Scientist: The target is the ref(2)P-like protein of Anastrepha ludens, possibly a single domain of it: MTPLKITFANAIRKLNFYIRNRPQDYECLKQQLDYHLFGRRNLPKCELELYWIDQDSDEIYVLNSDDYIVFQYKCGAEGHLFAVPKAVKNEGKET

The starting nanobody, numbered sequentially along its chain, is: QVQLVESGGGLVQAGGSLRLSCAASGSIYKIVYMGWYRQAPGKQREVVATSLLNGTTNYADSVKGRFTISRDNDKNTVDLQMNNLKPEDTADYYCRAMTEDRGGDFYSYWGQGTQVTVSS

The two are predicted to dock like this:
Amino acid sequence: MTPLKITFANAIRKLNFYIRNRPQDYECLKQQLDYHLFGRRNLPKCELELYWIDQDSDEIYVLNSDDYIVFQYKCGAEGHLFAVPKAVKNEGKET
Amino acid sequence: QVQLVESGGGLVQAGGSLRLSCAASGSIYKIVYMGWYRQAPGKQREVVATSLLNGTTNYADSVKGRFTISRDNDKNTVDLQMNNLKPEDTADYYCRAMTEDRGGDFYSYWGQGTQVTVSS
């Protein structure tokens, strides 16, 4: 019923799209993102960092199911999440 | 501190009905979310139905038209009316709530669960 806008960005591409029916929980959200990004668009599979922008212009991260509930409560009808590739932990940090 | 207590589970024949209830008690300023989840053996826990304080409700596709979530903000309860039950609905059912305190911080709570078994 209520859509969810997604902005995905990596070093090469920026994509904006809607998930037509807003995912009900965090696990459904992750499944929908996998489908839209790594399934339909064949982007290289990666871990994602998710966040939204609150009314104070702060980036509020969605790391778990509780964070997604807060997002749903706060965003109302006009929800927008940003997705970026999570930085891969580099073995070179130890060097 | 908040406690959630579920009730109403049991054994029922396919096509039957059950009503689950969850009561929240403790030091509560505002409950912003109450919902029902379920977990069948060998499966991941999944959302069944949810109710936000702003009046928004949502249902899993597998239960739409059969289950109804209802919320009583005066009693801090959430019920799940389950009609036309199927063997696939067999699971442990869990109540979840999220509270907001006066400082604007959010806290999540789970009940201990109630078993629903639907026999064919």

Colleague: Every structure here, and every gain, loss or lack of change in binding, is computed rather than measured.

Scientist: Take V32L+R96S. The binder's V32, in CDR1, rests against target Y73. Its R96, in CDR3, forms a salt bridge with target D66, hydrogen-bonds to S65 and touches I69. Briefly, how does binding change?

Colleague: Predicted binding erodes severely, so we keep the starting design. The mutant has no reliable placement on the target. Serine lacks arginine's reach and charge, making the salt bridge a likely casualty, though V32L may contribute.

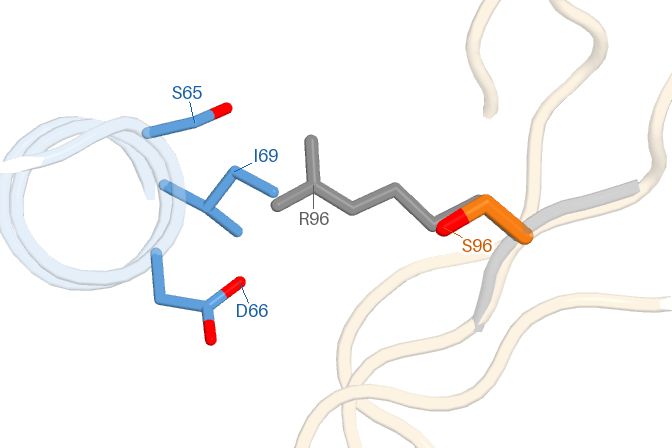
R96S overlaid on the earlier pose, with the old side chain gray, the new one orange, and target S65, D66 and I69 blue. Here and below, any dashes link polar atoms that lie close in one sampled model; the text goes by what most predictions agree on, which may be fewer bonds.

Scientist: The binder's Y59, in CDR2, hydrogen-bonds through its backbone to target Q24. How does Y59W affect the favourability of binding?

Colleague: It is essentially unaffected in the predictions, and Y59 stays. Tryptophan makes the same bond, presumably because a backbone contact asks little of the side chain.

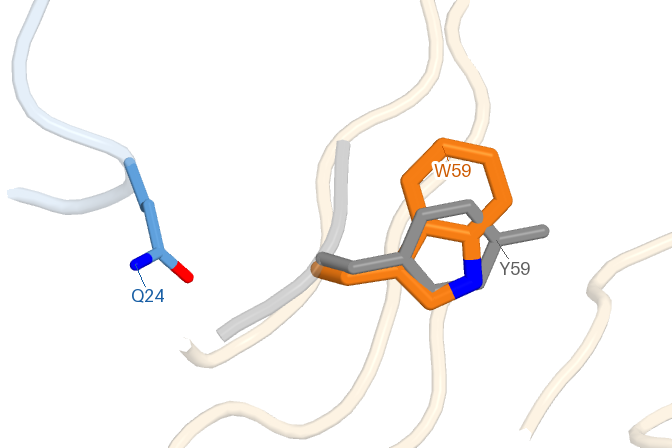
Y59W beside target Q24.

Scientist: F106, in CDR3, lies against V70, Y73 and K74 on the target's helix. How would you characterise F106M?

Colleague: Greatly impaired binding is predicted, and no dependable bound structure emerges. A flexible methionine probably cannot replace the broad, flat face of the ring.

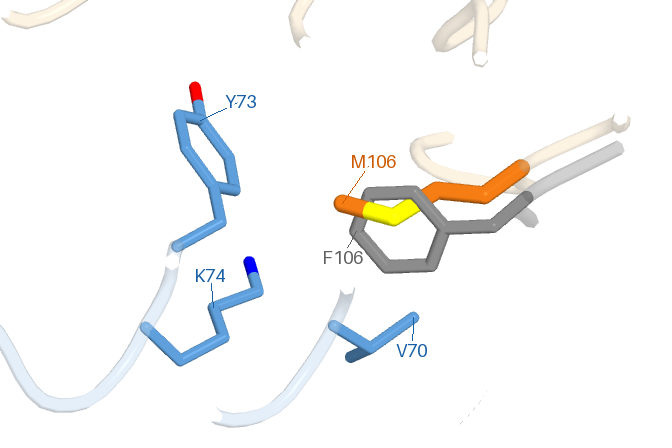
F106M with target V70, Y73 and K74.

Scientist: K30L+F106W changes that same phenylalanine along with CDR1's K30, which grazes target Y73. True or false: this mutant binds as well as the running best.

Colleague: False; it is predicted to bind far less well, and its position on the target is uncertain. Tryptophan is aromatic but may be too bulky here, although its effect cannot be separated from that of K30L.

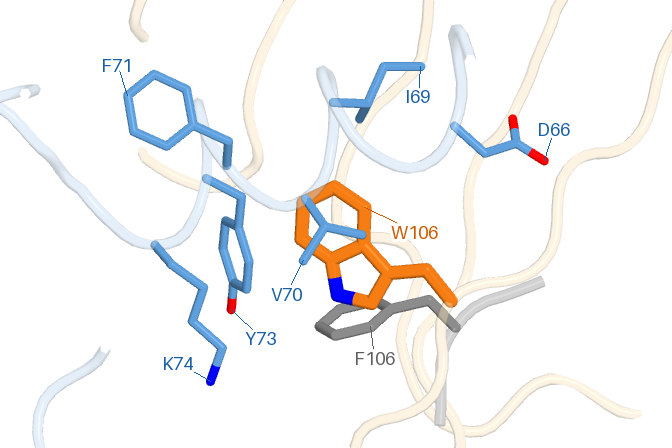
F106W overlaid on the earlier pose, near target V70, Y73 and K74.

Scientist: In E100A+F106L, the ring against the helix becomes leucine, and CDR3's E100, which only brushes target Y73, becomes alanine. What does that do?

Colleague: It sharply erodes modelled binding, leaving no trustworthy contacts to inspect. Losing the aromatic ring is a plausible cause, as with methionine, but E100A could share the blame.

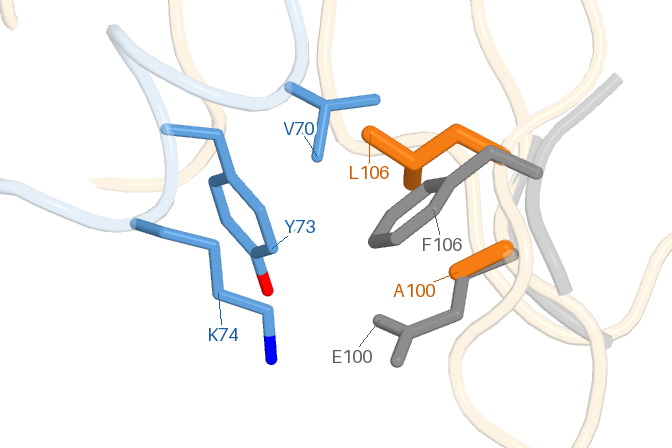
F106L and E100A with target V70, Y73 and K74.

Scientist: T56L+F106Y puts tyrosine against the helix and replaces CDR2's T56, which has no stable target contact. What happens to the favourability of binding?

Colleague: It goes up in the predictions, and this mutant becomes the running best. L56 reaches target G76, while Y106 keeps V70 and Y73 but leaves K74. The binder's unchanged N54 now touches target Y73 and hydrogen-bonds to the backbones of Q72 and Y73. A better seated CDR2 may explain the gain, but neither substitution can take the credit alone.

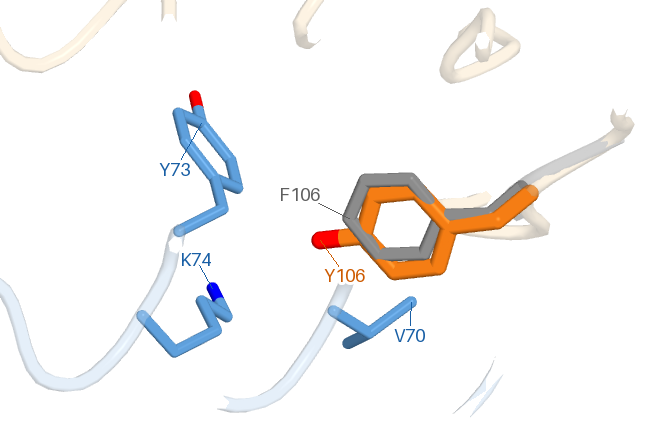
F106Y with target V70, Y73 and K74.

Scientist: In CDR1, V32 contacts target Y73, and Y33 contacts target I69. Characterise the outcome of V32I+Y33P.

Colleague: Severely impaired predicted binding, with no convincing bound arrangement. I suspect proline, which removes the ring next to I69 and constrains the loop's backbone, though this pair cannot establish that.

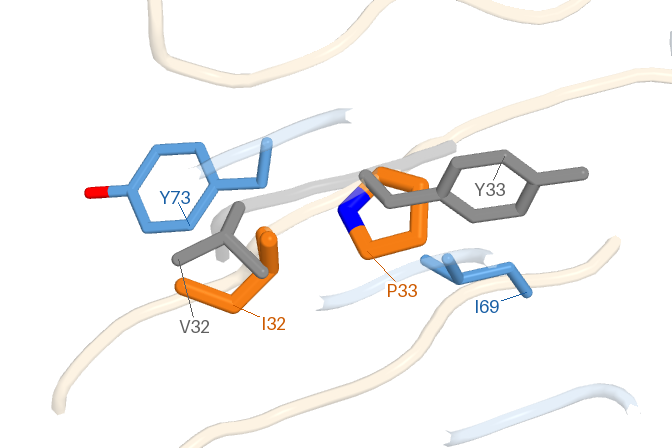
V32I and Y33P with target I69 and Y73.

Scientist: M98, in CDR3, spans target D66, I69 and V70. True or false: with M98I, the binder falls short of the running best.

Colleague: True, it is expected to bind much less well. I98 still touches D66 and I69 but loses V70. Isoleucine is shorter and branches near the backbone, so it probably cannot stretch along the helix as methionine does. Being hydrophobic seems insufficient here.

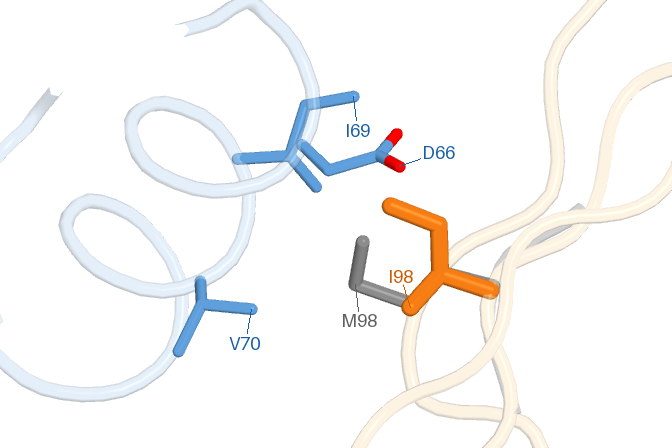
M98I with target D66, I69 and V70.

Scientist: T57, in CDR2, makes no lasting contact with the target. How does T57I change binding?

Colleague: It leaves predicted binding about as it is, so T57 stays. Isoleucine finds no steady partner either, which likely explains why the extra hydrophobic surface adds nothing.

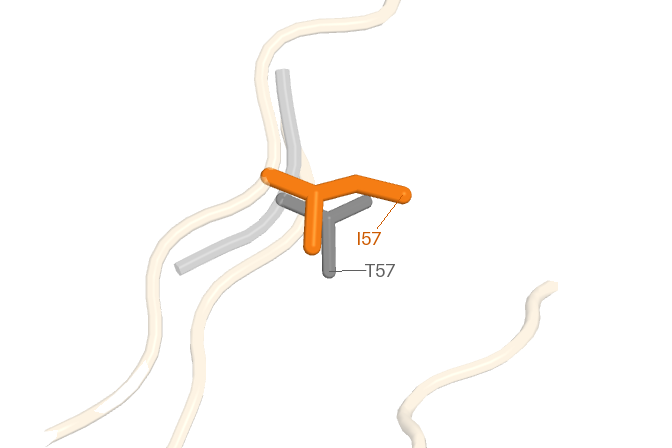
T57I, with no target residue close enough to be drawn.

Scientist: Y59T puts a small residue where the binder's backbone bonds to target Q24. How is the favourability of binding affected?

Colleague: By the calculations, hardly at all, and we keep Y59. T59 only skims Q24, but the backbone of the neighbouring binder residue N58 picks up a hydrogen bond to it, which may compensate.

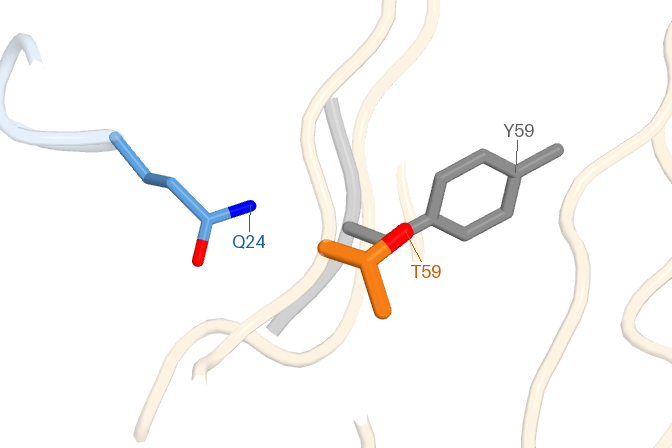
Y59T beside target Q24.

Scientist: L52, in CDR2, sits against target Q72 and Y73. What is the outcome of L52F?

Colleague: Improved binding is predicted, and F52 joins L56 and Y106 in the running best. The ring keeps both contacts and adds target I69, a helical turn away. The larger side chain seems to cover nonpolar surface that leucine could not reach.

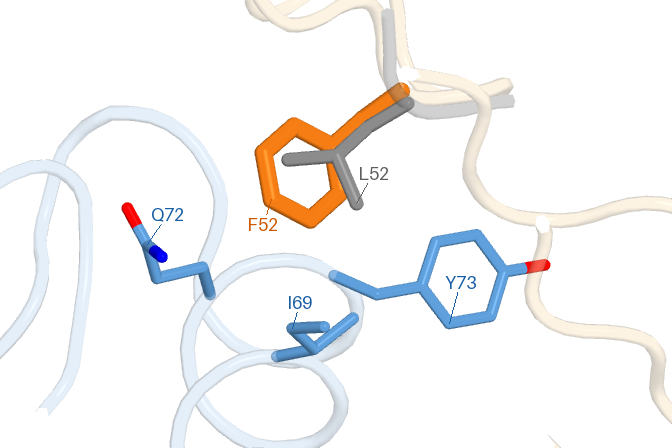
L52F with target I69, Q72 and Y73.

Scientist: The binder's N54 hydrogen-bonds to the backbones of target Q72 and Y73 and leans on Y73. True or false: N54D binds at least as well as the running best.

Colleague: False; its computed binding is weaker. D54 loses those contacts and merely grazes target G76, while the binder's F52 loses I69. Asparagine's amide can donate hydrogen bonds to backbone carbonyls. Aspartate cannot, and its negative charge is probably unwelcome near the helix's C-terminal end.

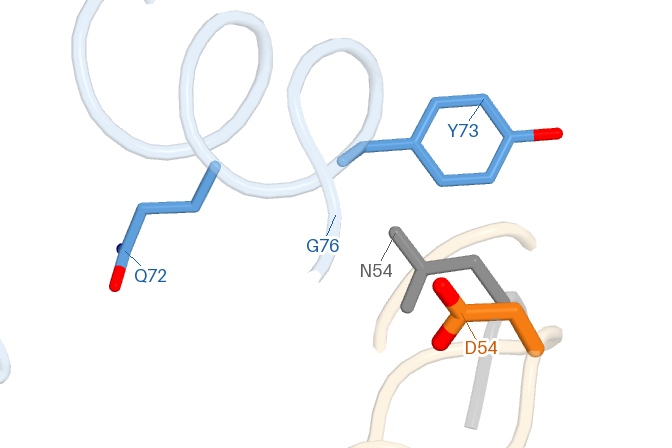
N54D with target Q72, Y73 and G76.

Scientist: In the current model, the binder's L56 touches target T2, and its M98 covers D66, I69 and V70. How does L56Q+M98R change binding?

Colleague: It erodes predicted binding drastically, and the binder cannot be placed with confidence. Arginine might look like a partner for D66, but it would also bring bulk and charge against nonpolar I69 and V70. The more polar residue at binder position 56 may cost something too.

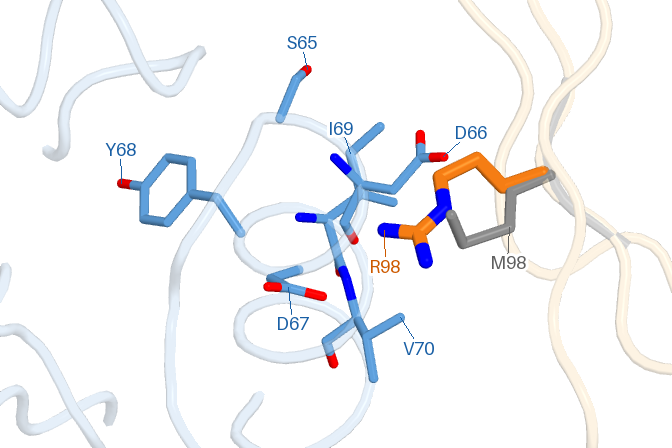
M98R overlaid on the earlier pose, near target D66, I69 and V70.

Scientist: N54L swaps the asparagine bonded to the target's Q72 and Y73 backbones for a hydrophobic residue of similar size. Where does the favourability of binding go?

Colleague: Down, in the predictions, so N54 stays. Leucine still rests on Y73 but makes neither hydrogen bond. Together with aspartate, this suggests that the position needs a hydrogen-bond donor as well as a suitable size.

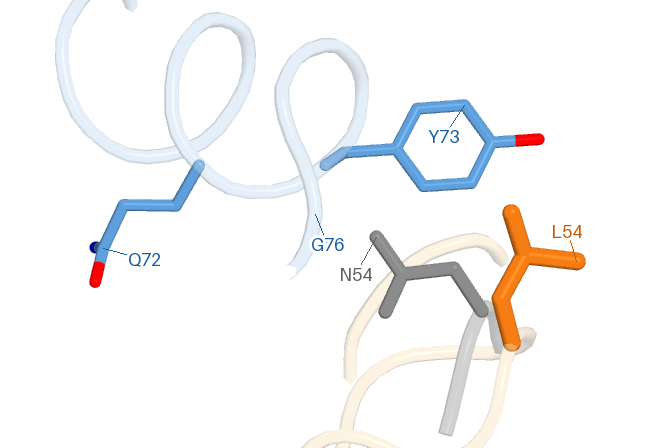
N54L with target Q72, Y73 and G76.

Scientist: T50, in CDR2, has no consistent contact with the target. How would you characterise T50Q?

Colleague: Modelled binding improves, and Q50 is carried into the running best. It hydrogen-bonds to the backbone of Q24, in a target loop. Glutamine's extra length apparently bridges a gap that threonine cannot, adding an anchor away from the helix.

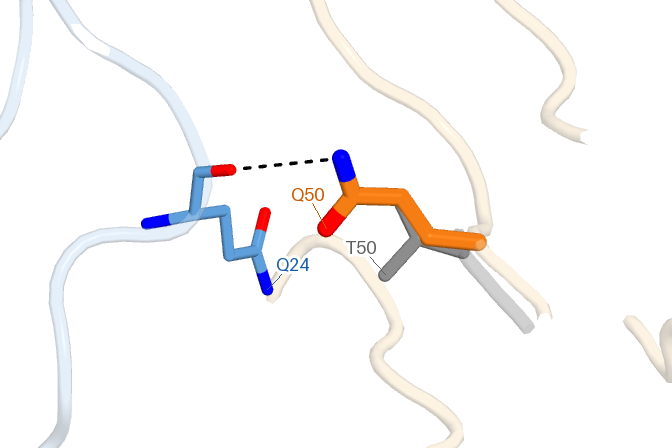
T50Q beside target Q24.

Scientist: The binder's V32 touches target Y73, and its Y106 touches V70 and Y73. True or false: V32F+Y106F matches the running best.

Colleague: False, it is predicted to bind less well. F32 contacts V70 and Y73, while F106 sits on V70 and K74, away from Y73. The binder's M98 also loses V70. The new ring at position 32 may crowd its CDR3 neighbours out of their places, though both substitutions could matter.

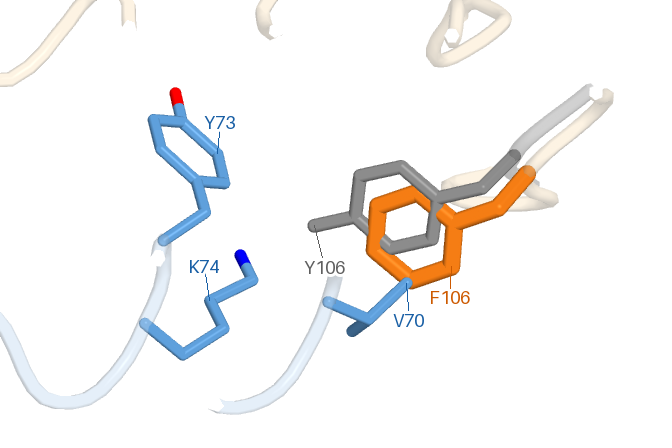
Y106F with target V70, Y73 and K74.

Scientist: K30R+Y106F pairs the same reversion with a change to the binder's K30, still at the fringe of target Y73. What does this do to binding?

Colleague: It leaves computed binding much as it is, and the running best stands. R30 stays peripheral, and F106 contacts V70, Y73 and K74. Unless R30 hides a loss, the tyrosine hydroxyl is dispensable. That points towards V32F in the previous mutant, and hints that T56L mattered in the earlier gain.

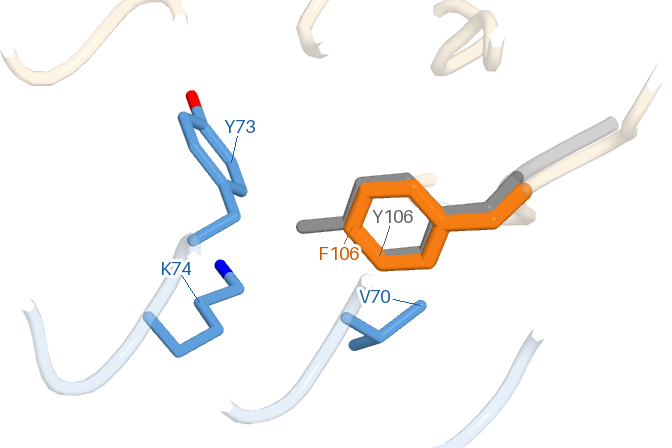
Y106F, from K30R+Y106F, with target V70, Y73 and K74.

Scientist: With the binder's V32 on target Y73 and its L56 on G76, how does V32D+L56I affect the favourability of binding?

Colleague: It drops steeply in the predictions. D32 still meets Y73, but I56 only brushes Q72. Elsewhere in the binder, F52 loses I69, N54 loses its bond to Q72, and Y106 loses Y73, although Q50 gains a hydrogen bond to Q72. A charge in this nonpolar cluster could unsettle the interface, and so might the altered branching at position 56.

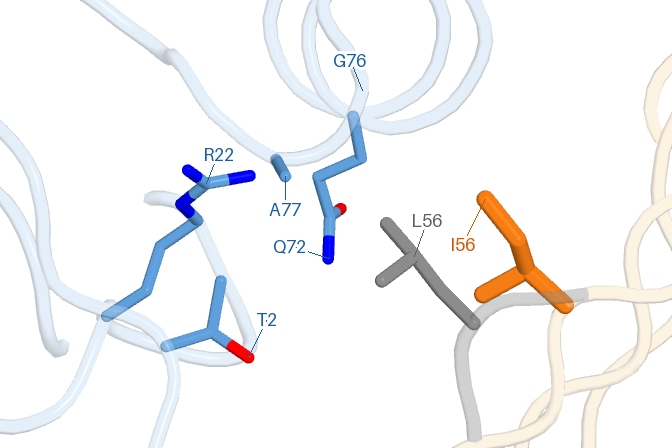
L56I with target T2, R22, Q72, G76 and A77.

Scientist: V32I alone slightly enlarges the binder's valine against target Y73. Characterise that outcome.

Colleague: Essentially unchanged predicted binding, so V32 stays. Isoleucine keeps the Y73 contact, suggesting room for one more carbon but no reward for it. This also makes proline the likelier culprit in V32I+Y33P.

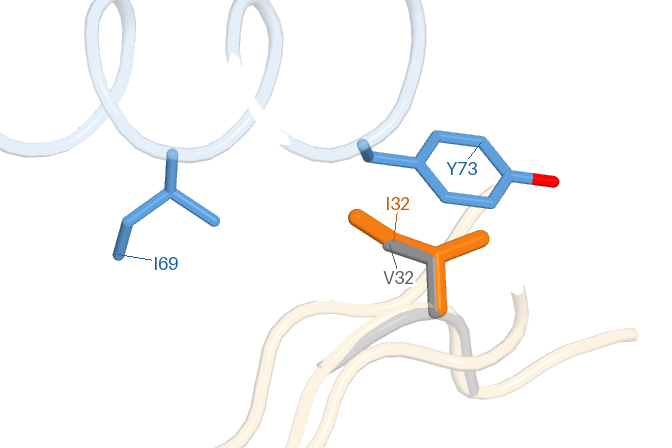
V32I with target I69 and Y73.

Scientist: Which design comes out best overall?

Colleague: The one carrying T50Q+L52F+T56L+F106Y, which is predicted to bind far better than the starting design and has a confidently modelled interface: QVQLVESGGGLVQAGGSLRLSCAASGSIYKIVYMGWYRQAPGKQREVVAQSFLNGLTNYADSVKGRFTISRDNDKNTVDLQMNNLKPEDTADYYCRAMTEDRGGDYYSYWGQGTQVTVSS

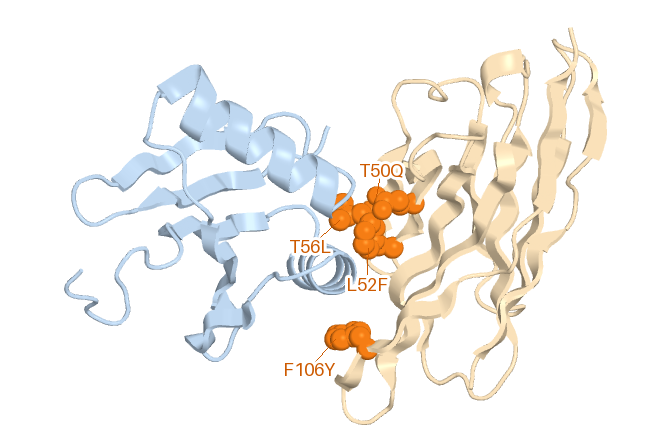
The whole final complex, with the target pale blue, the binder pale orange, and side chains that differ from the start as orange spheres.

Scientist: What does this target want from a binder?

Colleague: The predictions favour close, mostly nonpolar coverage of I69, V70 and Y73 on the target's helix. On the binder, that means phenylalanine at 52, a long, flexible methionine at 98, tyrosine or phenylalanine at 106, and valine or isoleucine at 32, with Y33 retained beside them.

Around that core, they favour polar anchors. The binder's N54 bonds to the backbone of target Q72 and Y73, and its Q50 reaches the backbone of Q24. Its R96 and S108 engage target D66, though neither is changed on its own. Leucine at 56, near target G76, belongs to a favourable pair, while positions 57 and 59 tolerate the substitutions tried.

The predictions argue against isoleucine at 98, losing the amide at 54, or giving up the ring at 106. With less certainty, because these come only in pairs, they also discourage tryptophan at 106, proline at 33, a large ring at 32, charge at 32 or 98, and removing the arginine at 96.